# A nanobody interface on the type III secretion chaperone SycN

The surface of Hyphomicrobiales SycN covered by this nanobody consisted mainly of helices and adjoining loops, with hydrophobic side chains lying among polar and charged ones. All structures and outcomes described here were predicted, and none rests on a binding measurement.

Target sequence: MAFSDRASQTIGLFAGSLGLSATPAADGSFSFAFERSGLLTLTASEDGERCLASLAKRPVRLDERVERRVIELAGPDPSTRRFLSAGLDRGGSVVVAVSIDDDELDLPILEACLQQLISAQSAIG

Starting nanobody: QVQLQESGGGLVQPGGSLRLSCAASGSIDVFYLMGWYRQDPGKGRELVALISKRGTTYYAGSVKGRFTISRDNAKNTVYLEMSSLKPEDTAVYYCNALEVSRGGSADEFWGQGTQVTVSS

Here is the predicted structure of the unmutated complex.
């Protein structure tokens, strides 16, 4: 599970635009920690044809309202064809994610996805 | 806290043009991204266009080739020039900004919205 050379180069540019470095983990993923907005992780699909962009954030309070908003938020993004996934991880963090085709993966798309994931987390709380 | 104020919305005929403005109360140099979303009645918000601090742009497929986003750092303003408008472009348009700090926080700012109506 590794990114293509083109995708890795794009992720490097994205990291640079954030003032961060792009060092892959052992599994080939890239992670970027935001103090208040959560942990952004970019993961290649097994066939290398898609990038999963996910943002994990621990809610201030994990309660029924947060759980309801997570269920309600998941589904097709009305502004794009990208499907927004939403859920809770084992540690109680809210995770939101979108998938990006490798051939569409460029810096403006990654920036747009970051904005969309942050907006989704804000809507959940 | 920086505030964003949209203007330039209105009623226009199909095929017409409008220019939306988003004026910030402070320097827009701090924003990693600025851009525009729109929302139809009864639907979710749709990302329309983004512009980065360095001037790179993103457009939703539905508006590419018809809309142009630009920024003027001296006036602390972002513009959306809309041409060849269609009834499908009818929506409330919201200005949005994302600040990413060196400390790793990412904060959103939103305007109040401006109505665009495209009707014959």

Residues were numbered sequentially along each chain, without an antibody numbering scheme. Each variant carried one or more swaps in the nanobody, and was made from and compared with the best design so far.

## CDR3 and the target loop around Arg36

The first variant carried Ser105Asn in CDR3, where the serine had only grazed target Glu35 and Arg36. It ranked higher and was carried forward. Asn105 lay against Arg36 and hydrogen-bonded to its backbone, suggesting that the longer polar side chain bridged a gap that serine could not.

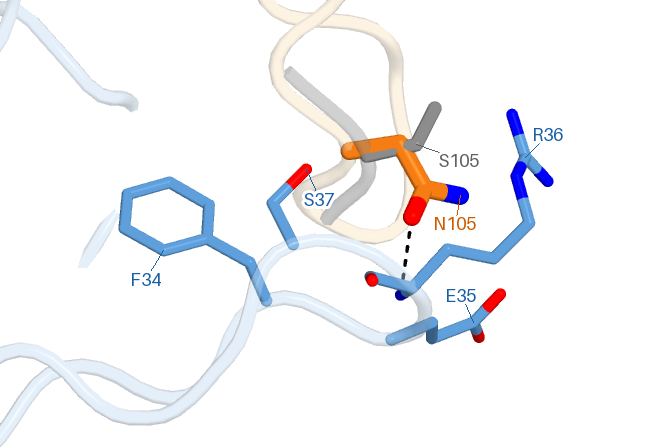
Ser105Asn beside target Phe34, Glu35, Arg36 and Ser37, with the old side chain gray, the new one orange and target residues blue. These views use one predicted model apiece and draw its polar contacts as dashes; only those that persist from model to model count as bonds in the text.

Leu33Ile altered a CDR1 residue resting on target Glu111, while Asn105Gly removed the side chain bonded to target Arg36. The pair brought a large predicted loss and was dropped. No reliable binding pose emerged, so the lost amide, a looser CDR3 and the altered branching at position 33 all remained possible causes.

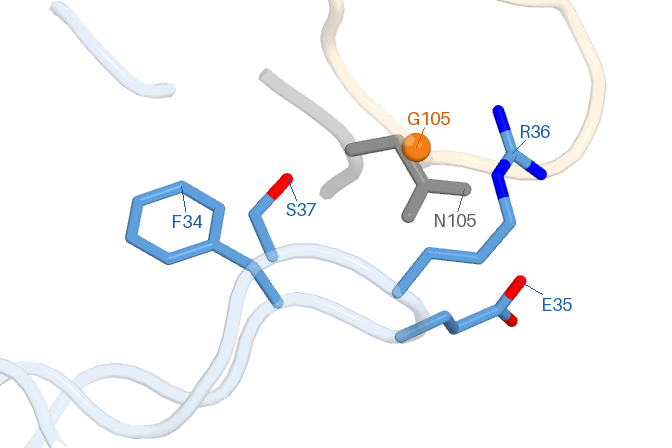
Asn105Gly, overlaid on the earlier design's pose, near target Phe34 to Ser37.

Asn105Asp made that same Arg36 partner acidic, and came with Asp29Ser at a CDR1 position lacking any steady contact. The ranking was essentially unchanged, and neither swap was kept. Asp105 formed a salt bridge with target Arg36 and hydrogen bonds to the backbone of Arg36 and Ser37. The cost of stripping water from a charge may have offset these additions.

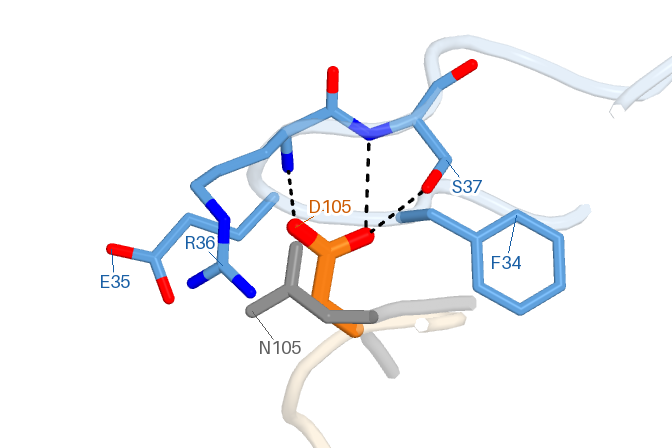
Asn105Asp with target Phe34, Glu35, Arg36 and Ser37.

Leu33Tyr put an aromatic ring in place of the leucine on target Glu111, and Gly104Asn replaced a glycine that brushed target Phe34 and Glu35. This variant ranked far lower and was discarded. It could not be placed confidently on SycN; crowding by tyrosine or a polar amide beside Phe34 might have been responsible.

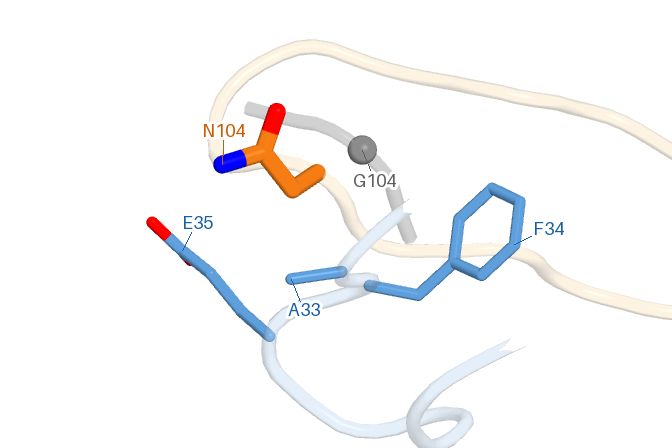
Gly104Asn, overlaid on the earlier design's pose, beside target Ala33, Phe34 and Glu35.

## CDR2 and the hydrophobic patch around target Phe34

In CDR2, Arg54Asn replaced an arginine salt-bridged to target Glu111, and Thr57Ile changed a residue at the fringe of target Pro108. The result was a predicted gain, and both swaps were kept. Asn54 only skimmed target Ser17 and Ile57 remained marginal, although nanobody Leu50 gained contact with target Gln115. These contacts did not explain why the design improved while losing a salt bridge.

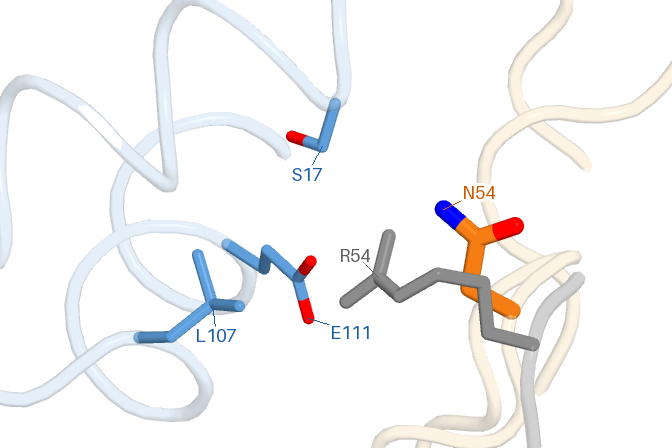
Arg54Asn with target Ser17, Leu107 and Glu111.

Gly103Ser and Gly104Met replaced adjacent CDR3 glycines. The first had lightly touched target Glu35, and the second, in this comparison, shared a backbone hydrogen bond with it. The variant ranked higher and became the best design so far. Met104 preserved that bond and settled against target Leu20 and Phe34, while Ser103 stayed peripheral. Burial of hydrophobic surface by the flexible methionine was a likely contributor, though the swaps were not tested separately.

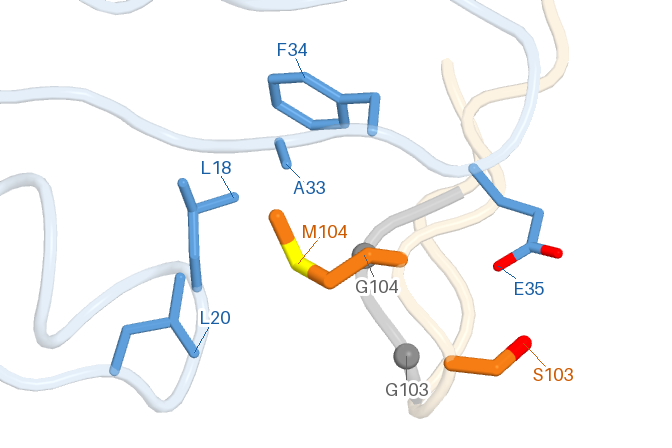
Gly104Met and Gly103Ser near target Leu18, Leu20, Ala33, Phe34 and Glu35.

Val100Tyr enlarged a residue lying on target Leu18, and Asn105Ile replaced the asparagine that contacted target Glu35 and hydrogen-bonded to Arg36. A large predicted loss followed, and neither was retained. With no dependable pose, an oversized ring and a missing hydrogen bond could only be suspected.

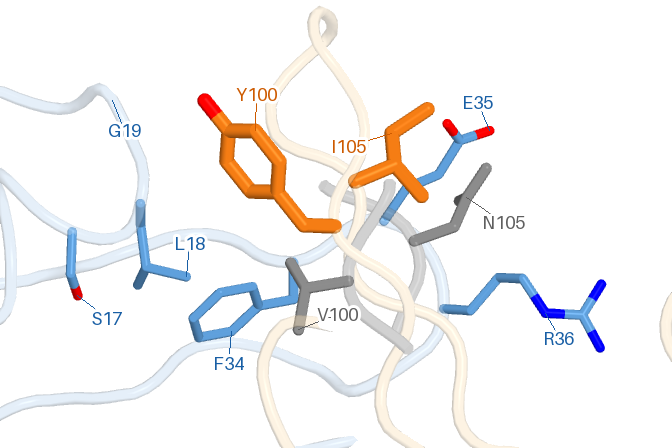
Val100Tyr and Asn105Ile with target Ser17, Leu18, Phe34, Glu35 and Arg36.

Leu33Ile was next paired with Leu98Thr, changing one leucine on target Glu111 and another on target Leu114 and Ile118. The variant ranked far lower, lacked a convincing pose and was set aside. Threonine may have been too short and polar for that helix face. However, every variant altering Leu33 had fared similarly, so position 98 could not be singled out.

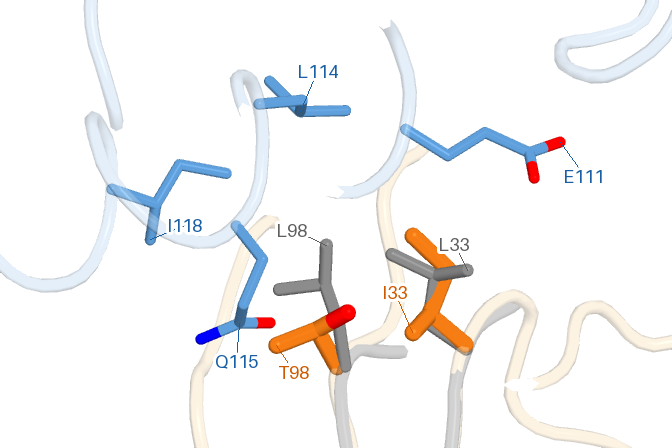
Leu98Thr and Leu33Ile, overlaid on the earlier design's pose, with target Glu111, Leu114, Gln115 and Ile118.

Thr56Ser trimmed a residue that touched target Leu107 and hydrogen-bonded to Glu111, while Val100Ile lengthened the side chain on target Leu18. Together they gave a predicted gain and were carried forward. Ser56 kept the hydrogen bond, Ile100 reached target Phe34 as well as Leu18, and nanobody Met104 added contacts with target Leu18 and Ala33. Fuller coverage of this patch plausibly outweighed the contacts lost, including those of nanobody Ala106.

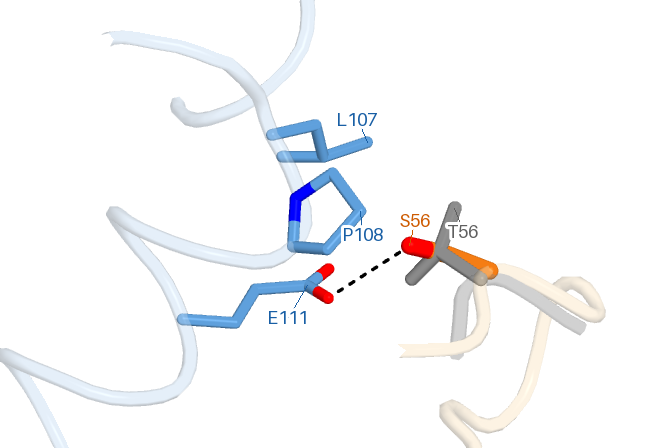
Thr56Ser beside target Leu107, Pro108 and Glu111.

Another variant introduced three aromatic residues through Asn54Trp, Ile57Tyr and Leu98Phe. Asn54 had scarcely met target Ser17 and Leu107, Ile57 had grazed target Pro108, and Leu98 had rested on target Gln115 and Ile118. It ranked far below the best design so far and was dropped. No pose was trustworthy; the added bulk may have kept the surfaces apart, but no single ring could be blamed.

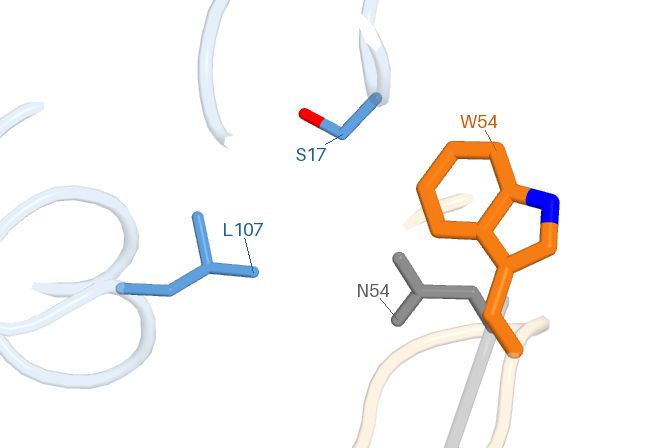
Asn54Trp, overlaid on the earlier design's pose, near target Ser17 and Leu107.

Ser56Thr and Met104Gly restored two starting residues. Ser56 had bonded to target Glu111, and Met104 had covered target Leu18, Leu20, Ala33 and Phe34 while pairing with the Glu35 backbone. The predicted loss was large, so serine and methionine stayed. Gly104 made only faint contact, and Thr56 touched target Leu107 and Pro108 without the Glu111 bond. Uncovering the hydrophobic patch probably mattered, although position 56 may have contributed.

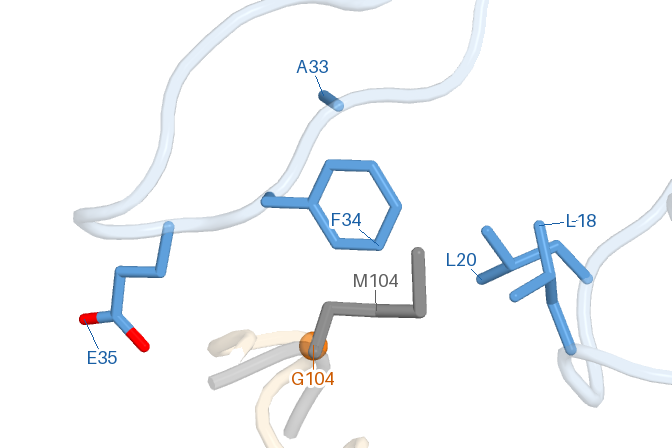
Met104Gly with target Leu18, Leu20, Ala33, Phe34 and Glu35.

## The CDR3 rim, CDR2 and the target's C-terminal helix

Glu99Leu, Ser101Asp and Ser103Arg redistributed charge along CDR3. Neither Glu99 nor Ser101 had a persistent target partner, and Ser103 only brushed target Glu35. This variant ranked higher, and all three swaps were kept. The new side chains engaged SycN no more than the old, leaving the gain without a direct explanation. An effect on loop shape was possible, since nanobody Ala106 regained contact with target Phe34.

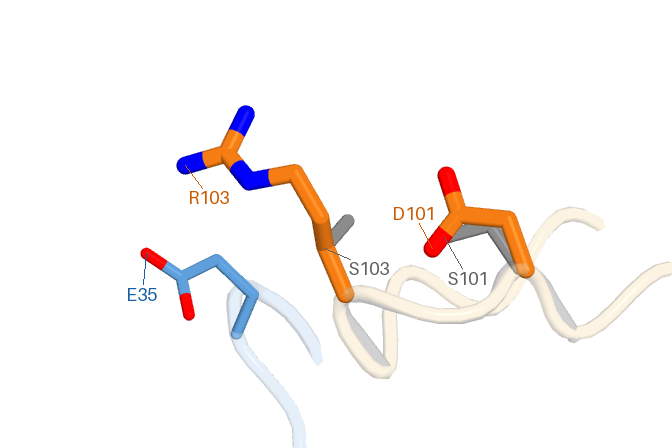
Ser103Arg and Ser101Asp shown with target Glu35.

Ser56Gly removed a side chain then touching target Leu107 and bonded to Glu111, and Ala106Ile enlarged the residue on target Phe34. The combination was rejected after a large predicted loss. Gly56 made no steady contact. Ile106 reached target Phe34, Ser37 and Ile118, but nanobody Leu98 lost Ile118 and nanobody Ile100 lost Phe34. The isoleucine may have displaced its neighbours, compounding the loss of the serine's hydrogen bond.

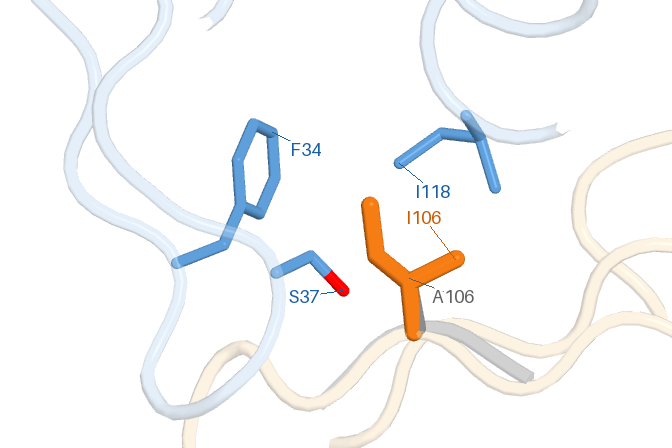
Ala106Ile among target Phe34, Ser37 and Ile118.

The single swap Glu108His replaced a glutamate that hydrogen-bonded to target Gln115 and Ser119. It ranked lower and was not kept. His108 made neither bond and merely skirted target Ile118 and Ser119. A flexible carboxylate, able to accept hydrogen bonds from both an amide and a hydroxyl, apparently suited this stretch of helix better than a rigid ring.

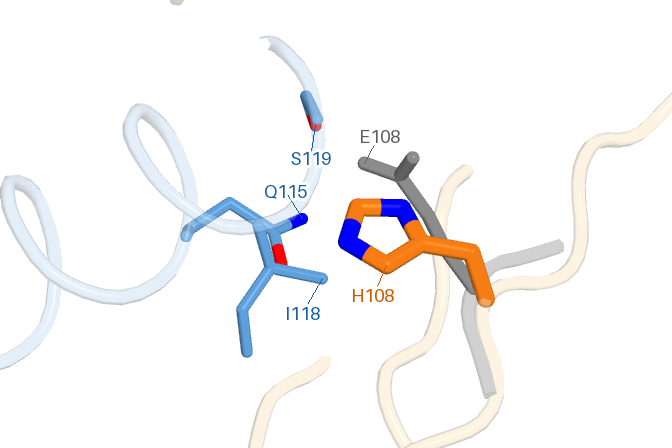
Glu108His beside target Gln115, Ile118 and Ser119.

Ser52Tyr and Ala106Leu enlarged two small residues, the first in slight contact with target Glu111 and the second set against target Phe34. The variant ranked far lower and was abandoned. Its placement on SycN was uncertain. Limited room at position 106 would fit both this result and the isoleucine variant, but each also carried a CDR2 swap.

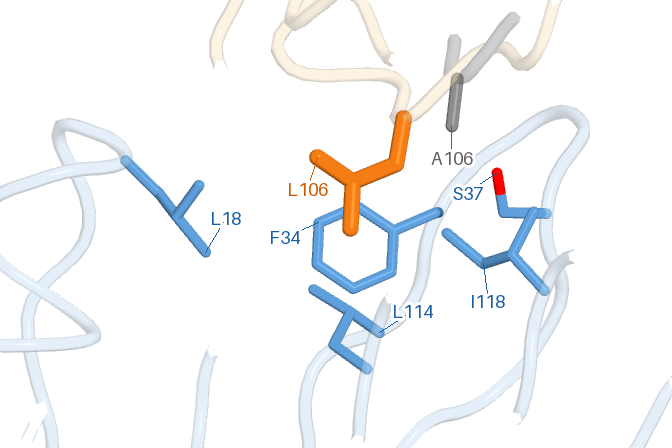
Ala106Leu with target Leu18, Phe34, Ser37, Leu114 and Ile118.

Lys53Thr changed a CDR2 residue that hardly reached target Ser17, and Asn105Met replaced the asparagine lying along target Glu35 and bonded to Arg36. The outcome was a predicted loss, and neither swap was adopted. Thr53 had no stable contact, while Met105 still lay against both loop residues but made no hydrogen bond. This was consistent with a preference for a polar group at position 105.

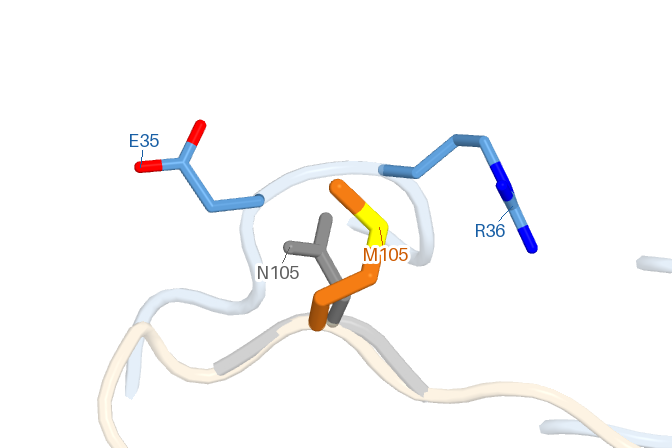
Asn105Met next to target Glu35 and Arg36.

## The interface as a whole

The best design overall was the variant that added Glu99Leu, Ser101Asp and Ser103Arg. Relative to the start, it carried Arg54Asn, Thr56Ser, Thr57Ile, Glu99Leu, Val100Ile, Ser101Asp, Gly103Arg, Gly104Met and Ser105Asn. It ranked far higher than the starting nanobody, and its interface was predicted with confidence.

Final nanobody: QVQLQESGGGLVQPGGSLRLSCAASGSIDVFYLMGWYRQDPGKGRELVALISKNGSIYYAGSVKGRFTISRDNAKNTVYLEMSSLKPEDTAVYYCNALLIDRRMNADEFWGQGTQVTVSS

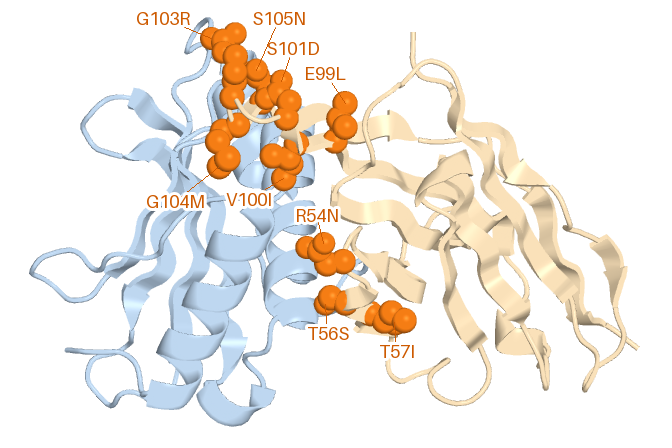
The final complex, with SycN pale blue, the nanobody pale orange and side chains that differ from the start as orange spheres.

The predictions favored a CDR3 that covered the target's Leu18, Leu20, Ala33 and Phe34 patch with medium-sized hydrophobic side chains, here Ile100 and Met104, beside a small Ala106 and with Leu98 on target Ile118. Around this core they favored hydrogen-bonding groups: asparagine, or possibly aspartate, at position 105 for target Arg36, Ser56 for target Glu111, and Glu108 for target Gln115 and Ser119. Only positions 105 and 108 were tested by single swaps.

Several unedited nanobody residues also carried the modelled interface. Tyr32 hydrogen-bonded to target Ser17, Tyr37 and Asn96 to target Gln115, and the backbones of Arg45 and Leu47 to target Ser79. Glu46 and Asp107 formed salt bridges with target Arg81 and Arg36, respectively.

The predictions disfavored histidine at position 108. On the weaker evidence of combined swaps, they also argued against replacing Leu33 or Leu98, enlarging Ala106, removing the polar group at 105, placing glycine at 56 or 104, and adding aromatic bulk in CDR2 or at position 100. Salt bridges alone were a poor guide, since one variant gained one without ranking higher and another ranked higher despite losing one.